The target was an RCK C-terminal domain-containing protein.

Target sequence: MRVPAPADGLGWSRLLTWLGCAGRPKGAHGLVEVATPGGPAVAAPGDWIVLSAGGDYHVAVVPQPSGRAS

Starting antibody Fv, its heavy (H:) and light (L:) chains each numbered sequentially: VH: QVQLKESGPGLVAPSQSLSITCTVSGFSLSDDSINWVRQPPEKGLEWLGMIEEDGDTLYNSALKSRLSITKDNSKSQVFLKMNSLQTDDTARYYCAMLSSEDYGSYWGQGTLVTVSA VL: NIMMTQSPSSLAVSAGEKVTMSCKSSQSVFFEEMNVSFLAWYQQKPGQSPKLLIYWASTRLSGVPDRFTGSGSGTDFTLTINSVQTEDLAVYYCHQDLETVTFGGGTKLEIK

In silico complex, binder last:
Amino acid sequence: MRVPAPADGLGWSRLLTWLGCAGRPKGAHGLVEVATPGGPAVAAPGDWIVLSAGGDYHVAVVPQPSGRAS
Amino acid sequence: QVQLKESGPGLVAPSQSLSITCTVSGFSLSDDSINWVRQPPEKGLEWLGMIEEDGDTLYNSALKSRLSITKDNSKSQVFLKMNSLQTDDTARYYCAMLSSEDYGSYWGQGTLVTVSA
Amino acid sequence: NIMMTQSPSSLAVSAGEKVTMSCKSSQSVFFEEMNVSFLAWYQQKPGQSPKLLIYWASTRLSGVPDRFTGSGSGTDFTLTINSVQTEDLAVYYCHQDLETVTFGGGTKLEIK
């Protein structure tokens, strides 16, 4: 599931419901902290959070040019 | 470049059905949601509904009985169908990405639909 | 459904003047999980599609001039333009997307 834009209220409700206890919003920048096997990882708008077949979450950070907010 | 373009019938008789196609480019419909919004002449914006990346839909409750939103990901097309048109359904119809930071807030230019006898 | 009420419906001011417009929601648009309100402001210039200016009630989108200031919480929100420019001629809509999507009726800003 892709982390939605900060402005996307329906998207955020859907993401946090999907993550359940594994996800925690982090600060006022539209970040989410995700529990992973390697410890907590931070995902930003546009990053992907992947649920593996084993039930573990992983964060796939999308490379971005300079100018990305937060 | 993210682009959205609406294509519709222009003129529709009362009691007929409206079908509008939104053709998108620069992104995949499997990754992002598409919203439909209309604007009657000289009036405000009215949200009609949306289709999510997984195909789930959500509708304006006042219009839900008359609306159907579908899509074809392989053709990059989203479809709006509205039944039982009346003259107060005359509006400019937009498709839009309201909430994608990766692509910004993107709207088509809209297509005018006139409901007249 | 969450109803959005904007006032005034229209106003006219001279360039350089300060403008304030109101948006009120019938229910709170505050999202406790993120500690933000899902309240946005859109600008629609004549003949153009709407453009997002402000989200989370007070956060300007990148590239939006700092003369645009959003404020408020809960159910009562304000858009302020501190020194109106001629290019600010538009209709301004507030918008919530906490539950479905609802636009306000709009405030038309004219420049004398």

All structures and binding outcomes were computed predictions, not measurements.

The first candidate was H:L58V + L:M34N + L:D97R. H:Leu58 had rested on target Leu10, and L:Met34 on target Trp12 and Pro25, while L:Asp97 had hydrogen-bonded to the target backbone at Gly9 and Leu10, near the like-charged Asp8. The mutations left the predicted hold on the target far looser and were discarded. No reliable complex emerged, so contacts could not explain the loss, although arginine may have been too bulky so near the backbone.

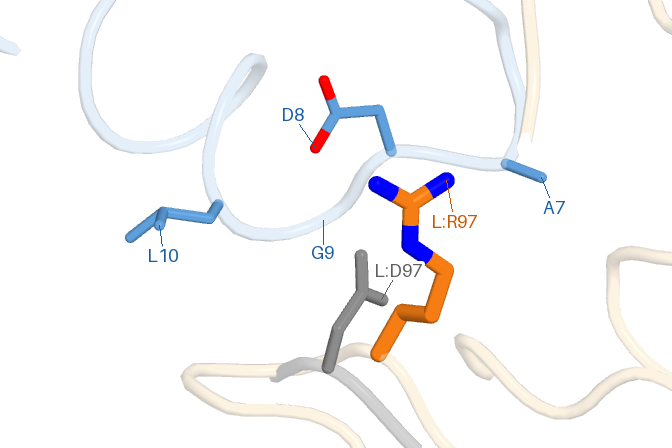
L:D97R is shown beside target Ala7 to Leu10, with the old side chain gray, the new one orange and target residues blue. Each close-up shows one of several predicted models, with close polar atoms joined by dashes; the text follows the consensus of the predictions, so the two can differ.

H:L58I + L:D97N + L:T100V revisited two of those sites and added L:Thr100, which had grazed target Leu10. When they were introduced, predicted binding held about steady, and the starting sequence remained the working design. L:Asn97 added a hydrogen bond to the backbone of target Ala7, whereas H:Ile58 lost Leu10, so a gain and a loss may have cancelled.

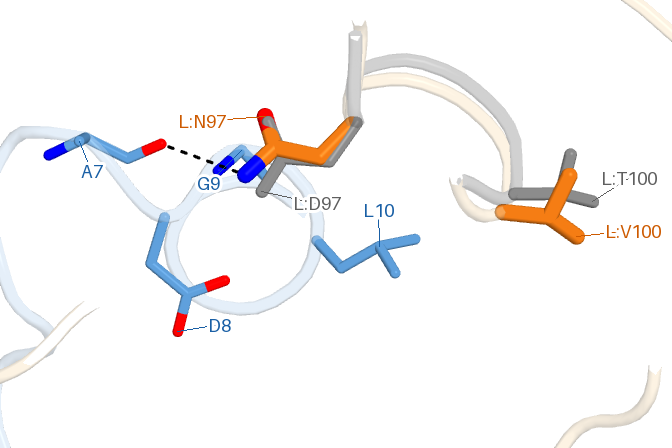
L:D97N and L:T100V are shown with target Ala7, Asp8, Gly9 and Leu10.

H:L98H + H:Y103N + L:D97N paired the same asparagine with changes at two CDR-H3 residues that had lacked stable target contacts. Computed binding increased, and all three mutations were carried forward. H:Asn103 met target Pro6, H:His98 brushed Ala5 and Ala7, and L:Asn97 again bonded to Ala7. Removing a negative charge beside target Asp8 plausibly complemented the new heavy-chain contacts, but no single mutation could be credited.

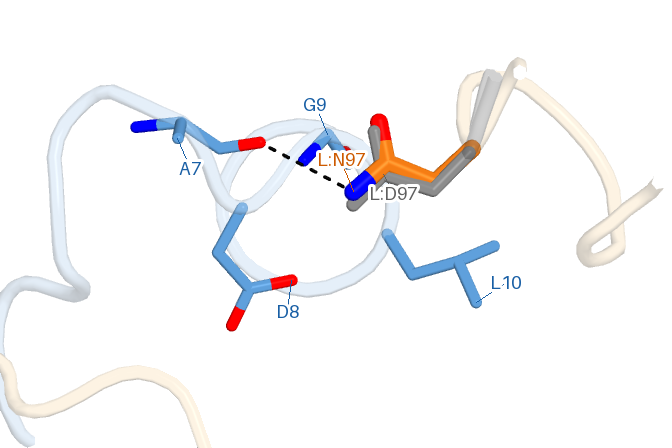
L:D97N is shown against the target segment from Ala7 to Leu10.

Next came H:S99V + L:F38Q + L:L98W + L:E99W. L:Phe38 had covered target Ala7, Asp8, Gly9 and Trp12, H:Ser99 had grazed Ala5, and the other two had grazed Leu10. In the model, this candidate appeared much worse at binding and was dropped. Both tryptophans reached target Ser13 and H:Val99 remained marginal, but L:Gln38 kept only Gly9. Losing a broad aromatic surface may have outweighed the added contacts.

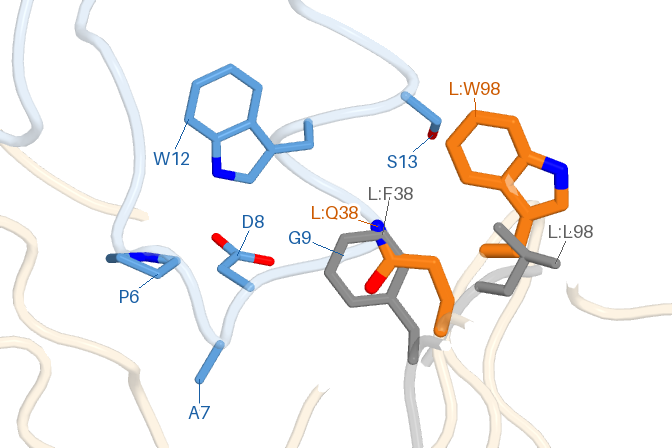
L:F38Q and L:L98W are shown with target Pro6 to Gly9, Trp12 and Ser13.

H:E52W replaced a CDR-H2 glutamate that had lain against target Arg14 and formed a salt bridge with it. The mutation left the predicted hold tighter and joined the working design. H:Trp52 contacted target Leu10 and Gly11 as well as Arg14. An aromatic face probably suited the arginine's flat, charged group, particularly as H:Glu53 and H:Asp54 still supplied salt bridges.

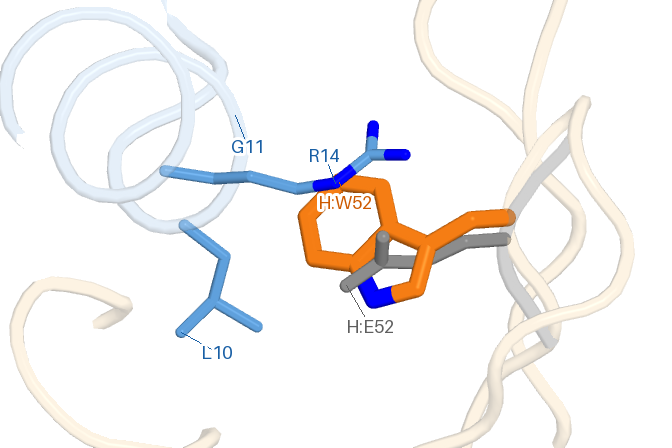
H:E52W is shown with target Leu10, Gly11 and Arg14.

H:N103D + L:E33K + L:V101A followed. H:Asn103 had contacted target Pro6 and bonded to the Ala7 backbone, L:Glu33 had skimmed Leu16 and Pro25, and L:Val101 had skimmed Leu10. When these mutations were introduced, modelled binding was essentially unchanged, and they were not adopted. H:Asp103 kept Pro6 but lost the hydrogen bond, L:Lys33 settled on Leu16, and L:Ala101 stayed peripheral. These small changes may have balanced.

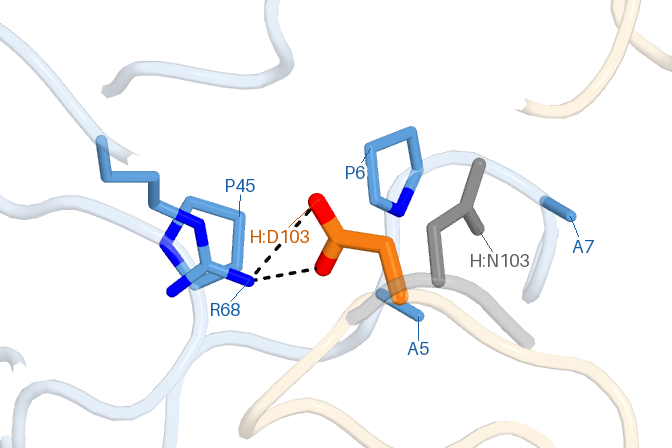
H:N103D is shown with target residues including Ala5, Pro6 and Ala7.

In H:D31E + H:N103E + L:W56M + L:N97I, both backbone-binding asparagines were replaced. So were H:Asp31, which had touched target Arg2 and Trp48, and L:Trp56, which had bonded to the target's Pro6 backbone and covered Pro6, His29 and Gly30. Computed binding decreased sharply, and the working design stood. H:Glu31 gained a salt bridge to Arg2, but the other three positions lost their side-chain hydrogen bonds to the target backbone. That combined loss was a likely cause.

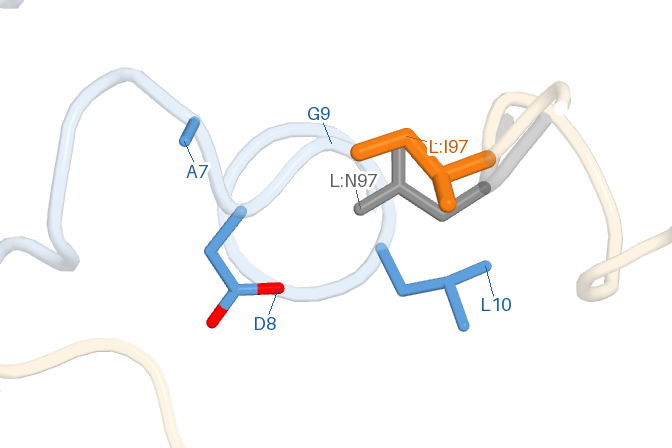
L:N97I is shown beside target Ala7, Asp8, Gly9 and Leu10.

H:D31L + H:W52Q + H:S100N + L:F38Y altered H:Asp31 again, along with the tryptophan on target Leu10, Gly11 and Arg14. H:Ser100 had bonded to target Arg2 and touched Pro4, while L:Phe38 had contacted Ala7, Gly9 and Trp12. The modelled binder appeared far worse and was set aside. H:Gln52 retained only Arg14, although H:Leu31, H:Asn100 and L:Tyr38 formed hydrogen bonds with target Arg2, Ala5 and Pro6, respectively. Removing the aromatic ring from H:52 plausibly contributed, and the new bonds did not offset the loss.

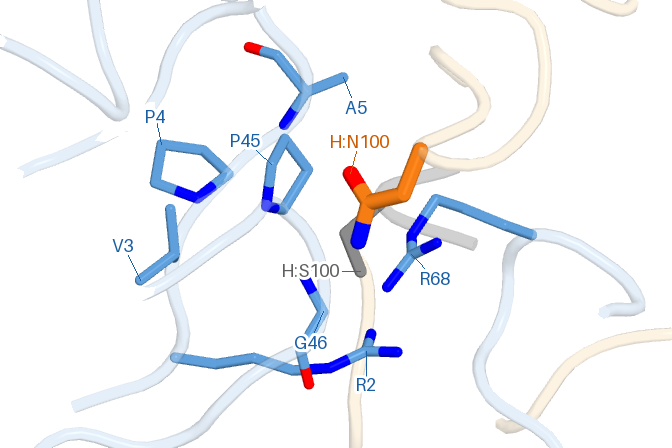
H:S100N is shown with target residues including Arg2, Pro4 and Ala5.

H:L58F + L:L98Y + L:E99D centred on target Leu10, which H:Leu58 had pressed against and the other two had only brushed. The mutations left the predicted hold much as it was and were not kept. H:Phe58 preserved the contact, L:Tyr98 remained marginal, and L:Asp99 had no lasting partner. Larger rings apparently found little more to cover there.

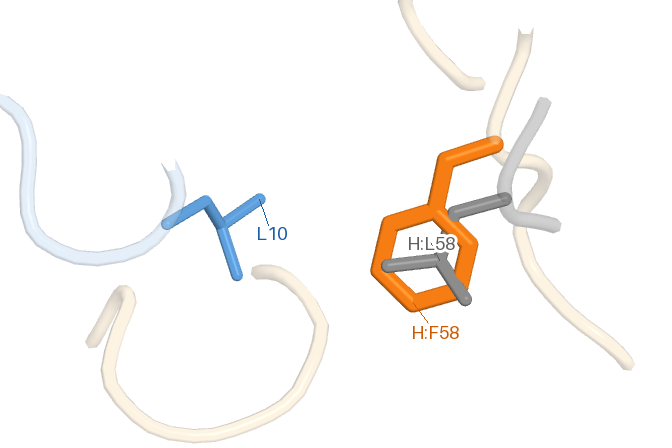
H:L58F is shown next to target Leu10.

H:S100A removed the hydroxyl from the serine that had bonded to target Arg2 and touched Pro4. When it was introduced alone, predicted binding held roughly steady, so the serine stayed. Alanine kept the Pro4 contact without the hydrogen bond, suggesting that this bond contributed little.

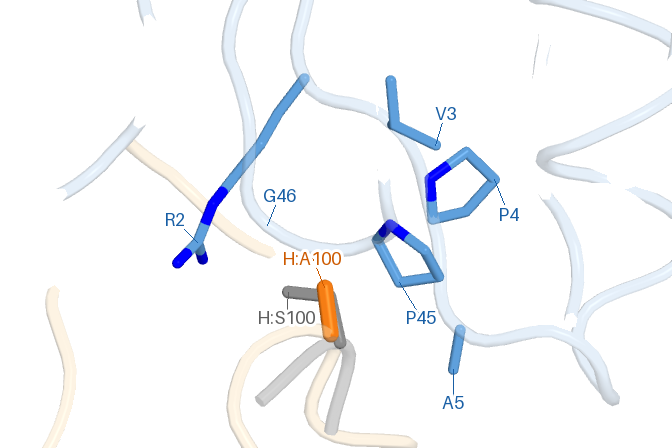
H:S100A is shown with target Arg2 to Ala5, Pro45 and Gly46.

H:W52Y + H:H98Y + L:V101A changed the tryptophan spanning target Leu10, Gly11 and Arg14, a histidine that by then lay on Asp8, and a valine grazing Leu10. Computed binding showed no clear change, and the working design was retained. H:Tyr52 contacted only Arg14, H:Tyr98 covered Ala7 and Asp8, and L:Ala101 made no stable contact. An aromatic ring on Arg14 may have sufficed, or H:Tyr98 may have compensated for the lost area.

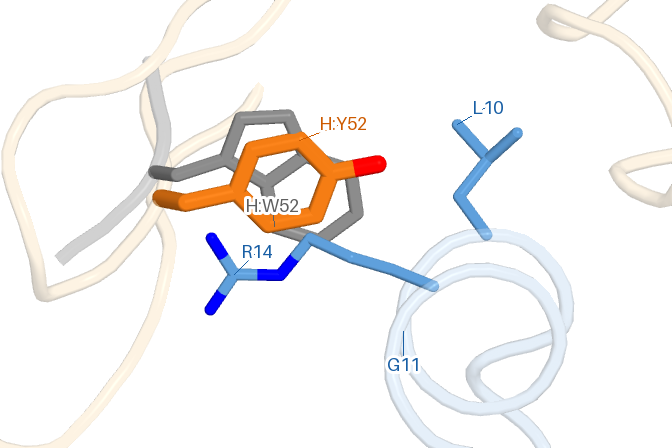
H:W52Y is shown with target Leu10, Gly11 and Arg14.

H:E53G + L:Y55L + L:N97L replaced a salt-bridge partner of target Arg14, a framework tyrosine lying on Pro6 and Ala7, and the asparagine bonded to the target backbone at Ala7, Gly9 and Leu10. In the model, the candidate appeared far poorer at binding and was discarded. Its placement was too uncertain to assign contacts. Giving up a charge pair, an aromatic surface and a polar side chain together was a plausible explanation.

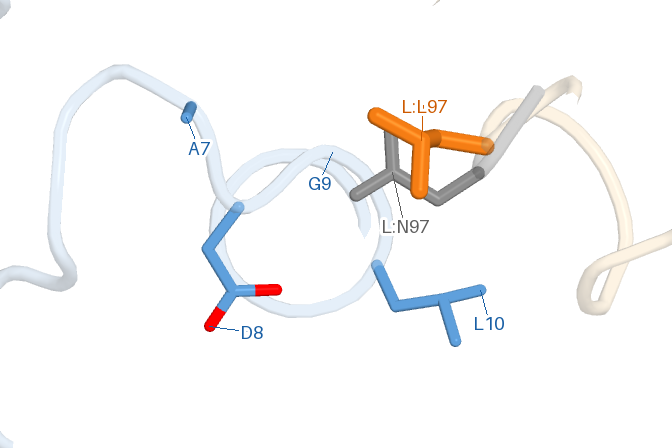
L:N97L is shown laid onto the earlier design's pose, with target Ala7 to Leu10.

In H:D54E + H:S100F + L:T100F, the original residues had respectively formed a salt bridge with target Arg14, engaged Arg2 and Pro4, and brushed Leu10. The predicted hold stayed about as it was, and nothing was carried forward. H:Glu54 kept its salt bridge, L:Phe100 stayed peripheral, and H:Phe100 spread across target Arg2, Ala5, Pro45 and Gly46. Arg2 exchanged a salt bridge with H:Glu101 for one with H:Asp31, so the interface seemed to rearrange without net benefit.

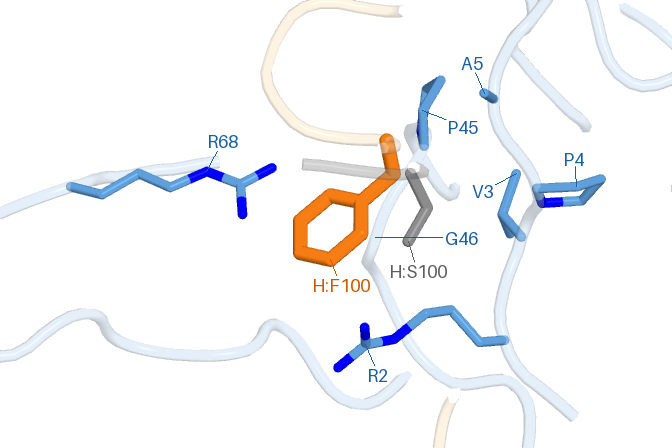
H:S100F is shown with target residues including Arg2, Ala5, Pro45 and Gly46.

H:S100A + H:N103G + L:E33K + L:T100G changed the serine on target Arg2 and Pro4, the asparagine on Pro6 and Ala7, the glutamate skimming Leu16 and Pro25, and the threonine skimming Leu10. When they were introduced, predicted binding improved, and all four entered the working design. H:Ala100 lay against Arg2 and Pro4, and L:Lys33 against Leu16, while H:Gly103 and L:Gly100 only grazed Ala5 and Leu10, respectively. Contacts did not readily explain the gain, since several were lost, including the hydrogen bond from L:Asn97 to target Gly9. The glycines may have let the loops settle differently, but neither was tested alone.

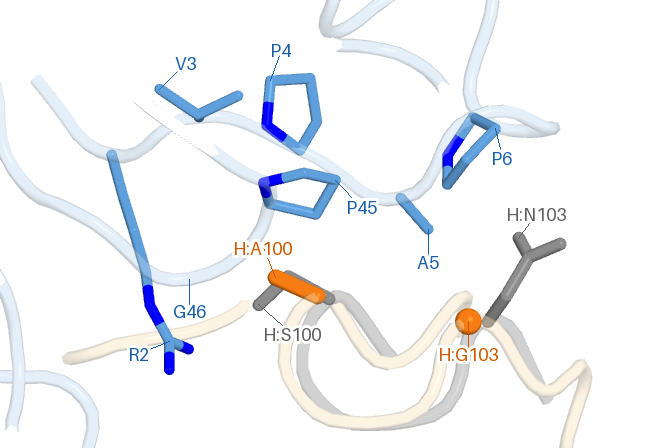
H:S100A and H:N103G are shown with target Arg2 to Pro6, Pro45 and Gly46.

H:S33N + H:S99M + L:K33L + L:Y55L replaced serines that had brushed target Asp8 and Ala5, the lysine on Leu16, and the tyrosine on Pro6 and Ala7. Computed binding fell steeply, and the candidate was rejected. H:Asn33 bonded to Asp8, H:Met99 remained marginal and L:Leu33 kept Leu16, but L:Leu55 lost Pro6, and H:His98 lost Ala7 and Asp8. Both candidates containing L:Y55L had fared badly, which implicated the tyrosine without isolating it.

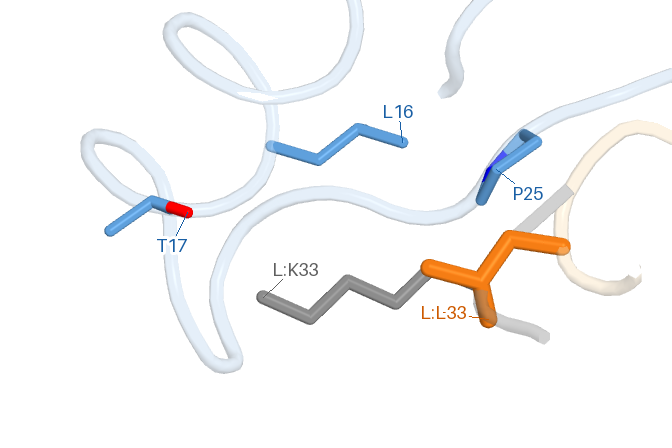
L:K33L is shown with target Leu16, Thr17 and Pro25.

The best design overall carried H:E52W + H:L98H + H:S100A + H:Y103G + L:E33K + L:D97N + L:T100G. Its interface was modelled with confidence, and it was predicted to bind far better than the start.

Final sequence: VH: QVQLKESGPGLVAPSQSLSITCTVSGFSLSDDSINWVRQPPEKGLEWLGMIWEDGDTLYNSALKSRLSITKDNSKSQVFLKMNSLQTDDTARYYCAMHSAEDGGSYWGQGTLVTVSA VL: NIMMTQSPSSLAVSAGEKVTMSCKSSQSVFFEKMNVSFLAWYQQKPGQSPKLLIYWASTRLSGVPDRFTGSGSGTDFTLTINSVQTEDLAVYYCHQNLEGVTFGGGTKLEIK

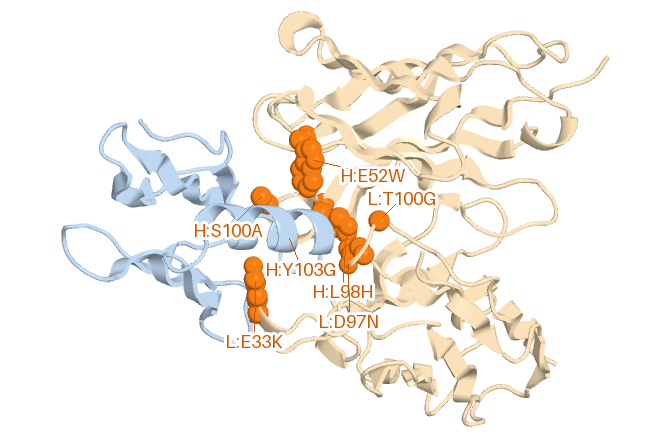
The whole final complex is shown with the target pale blue, the binder pale orange and side chains that differ from the start as orange spheres.

The predictions favored a binder that followed the target's Pro6 to Leu10 segment and placed acidic residues beside its arginines, with H:Asp32 at Arg2 and H:Glu53 and H:Asp54 at Arg14. They also favored an aromatic residue at H:52, where tryptophan gave the only gain traced to a single mutation. Along the segment, the preferred arrangement had aromatic side chains at L:38, L:55 and L:56, histidine or tyrosine at H:98, and a small, neutral hydrogen-bonding residue, asparagine, at L:97. Hydrophobic H:Leu58 and L:Met34 covered target Leu10 and Trp12, respectively. Small residues at H:100, H:103 and L:100, with lysine at L:33, were favored only as a group.

The predictions argued against arginine, isoleucine or leucine at L:97, and against removing the rings at H:52, L:38, L:55 or L:56, although each warning came from combined mutations. Extra bulk at the edges and additional hydrogen bonds did not reliably improve predicted binding.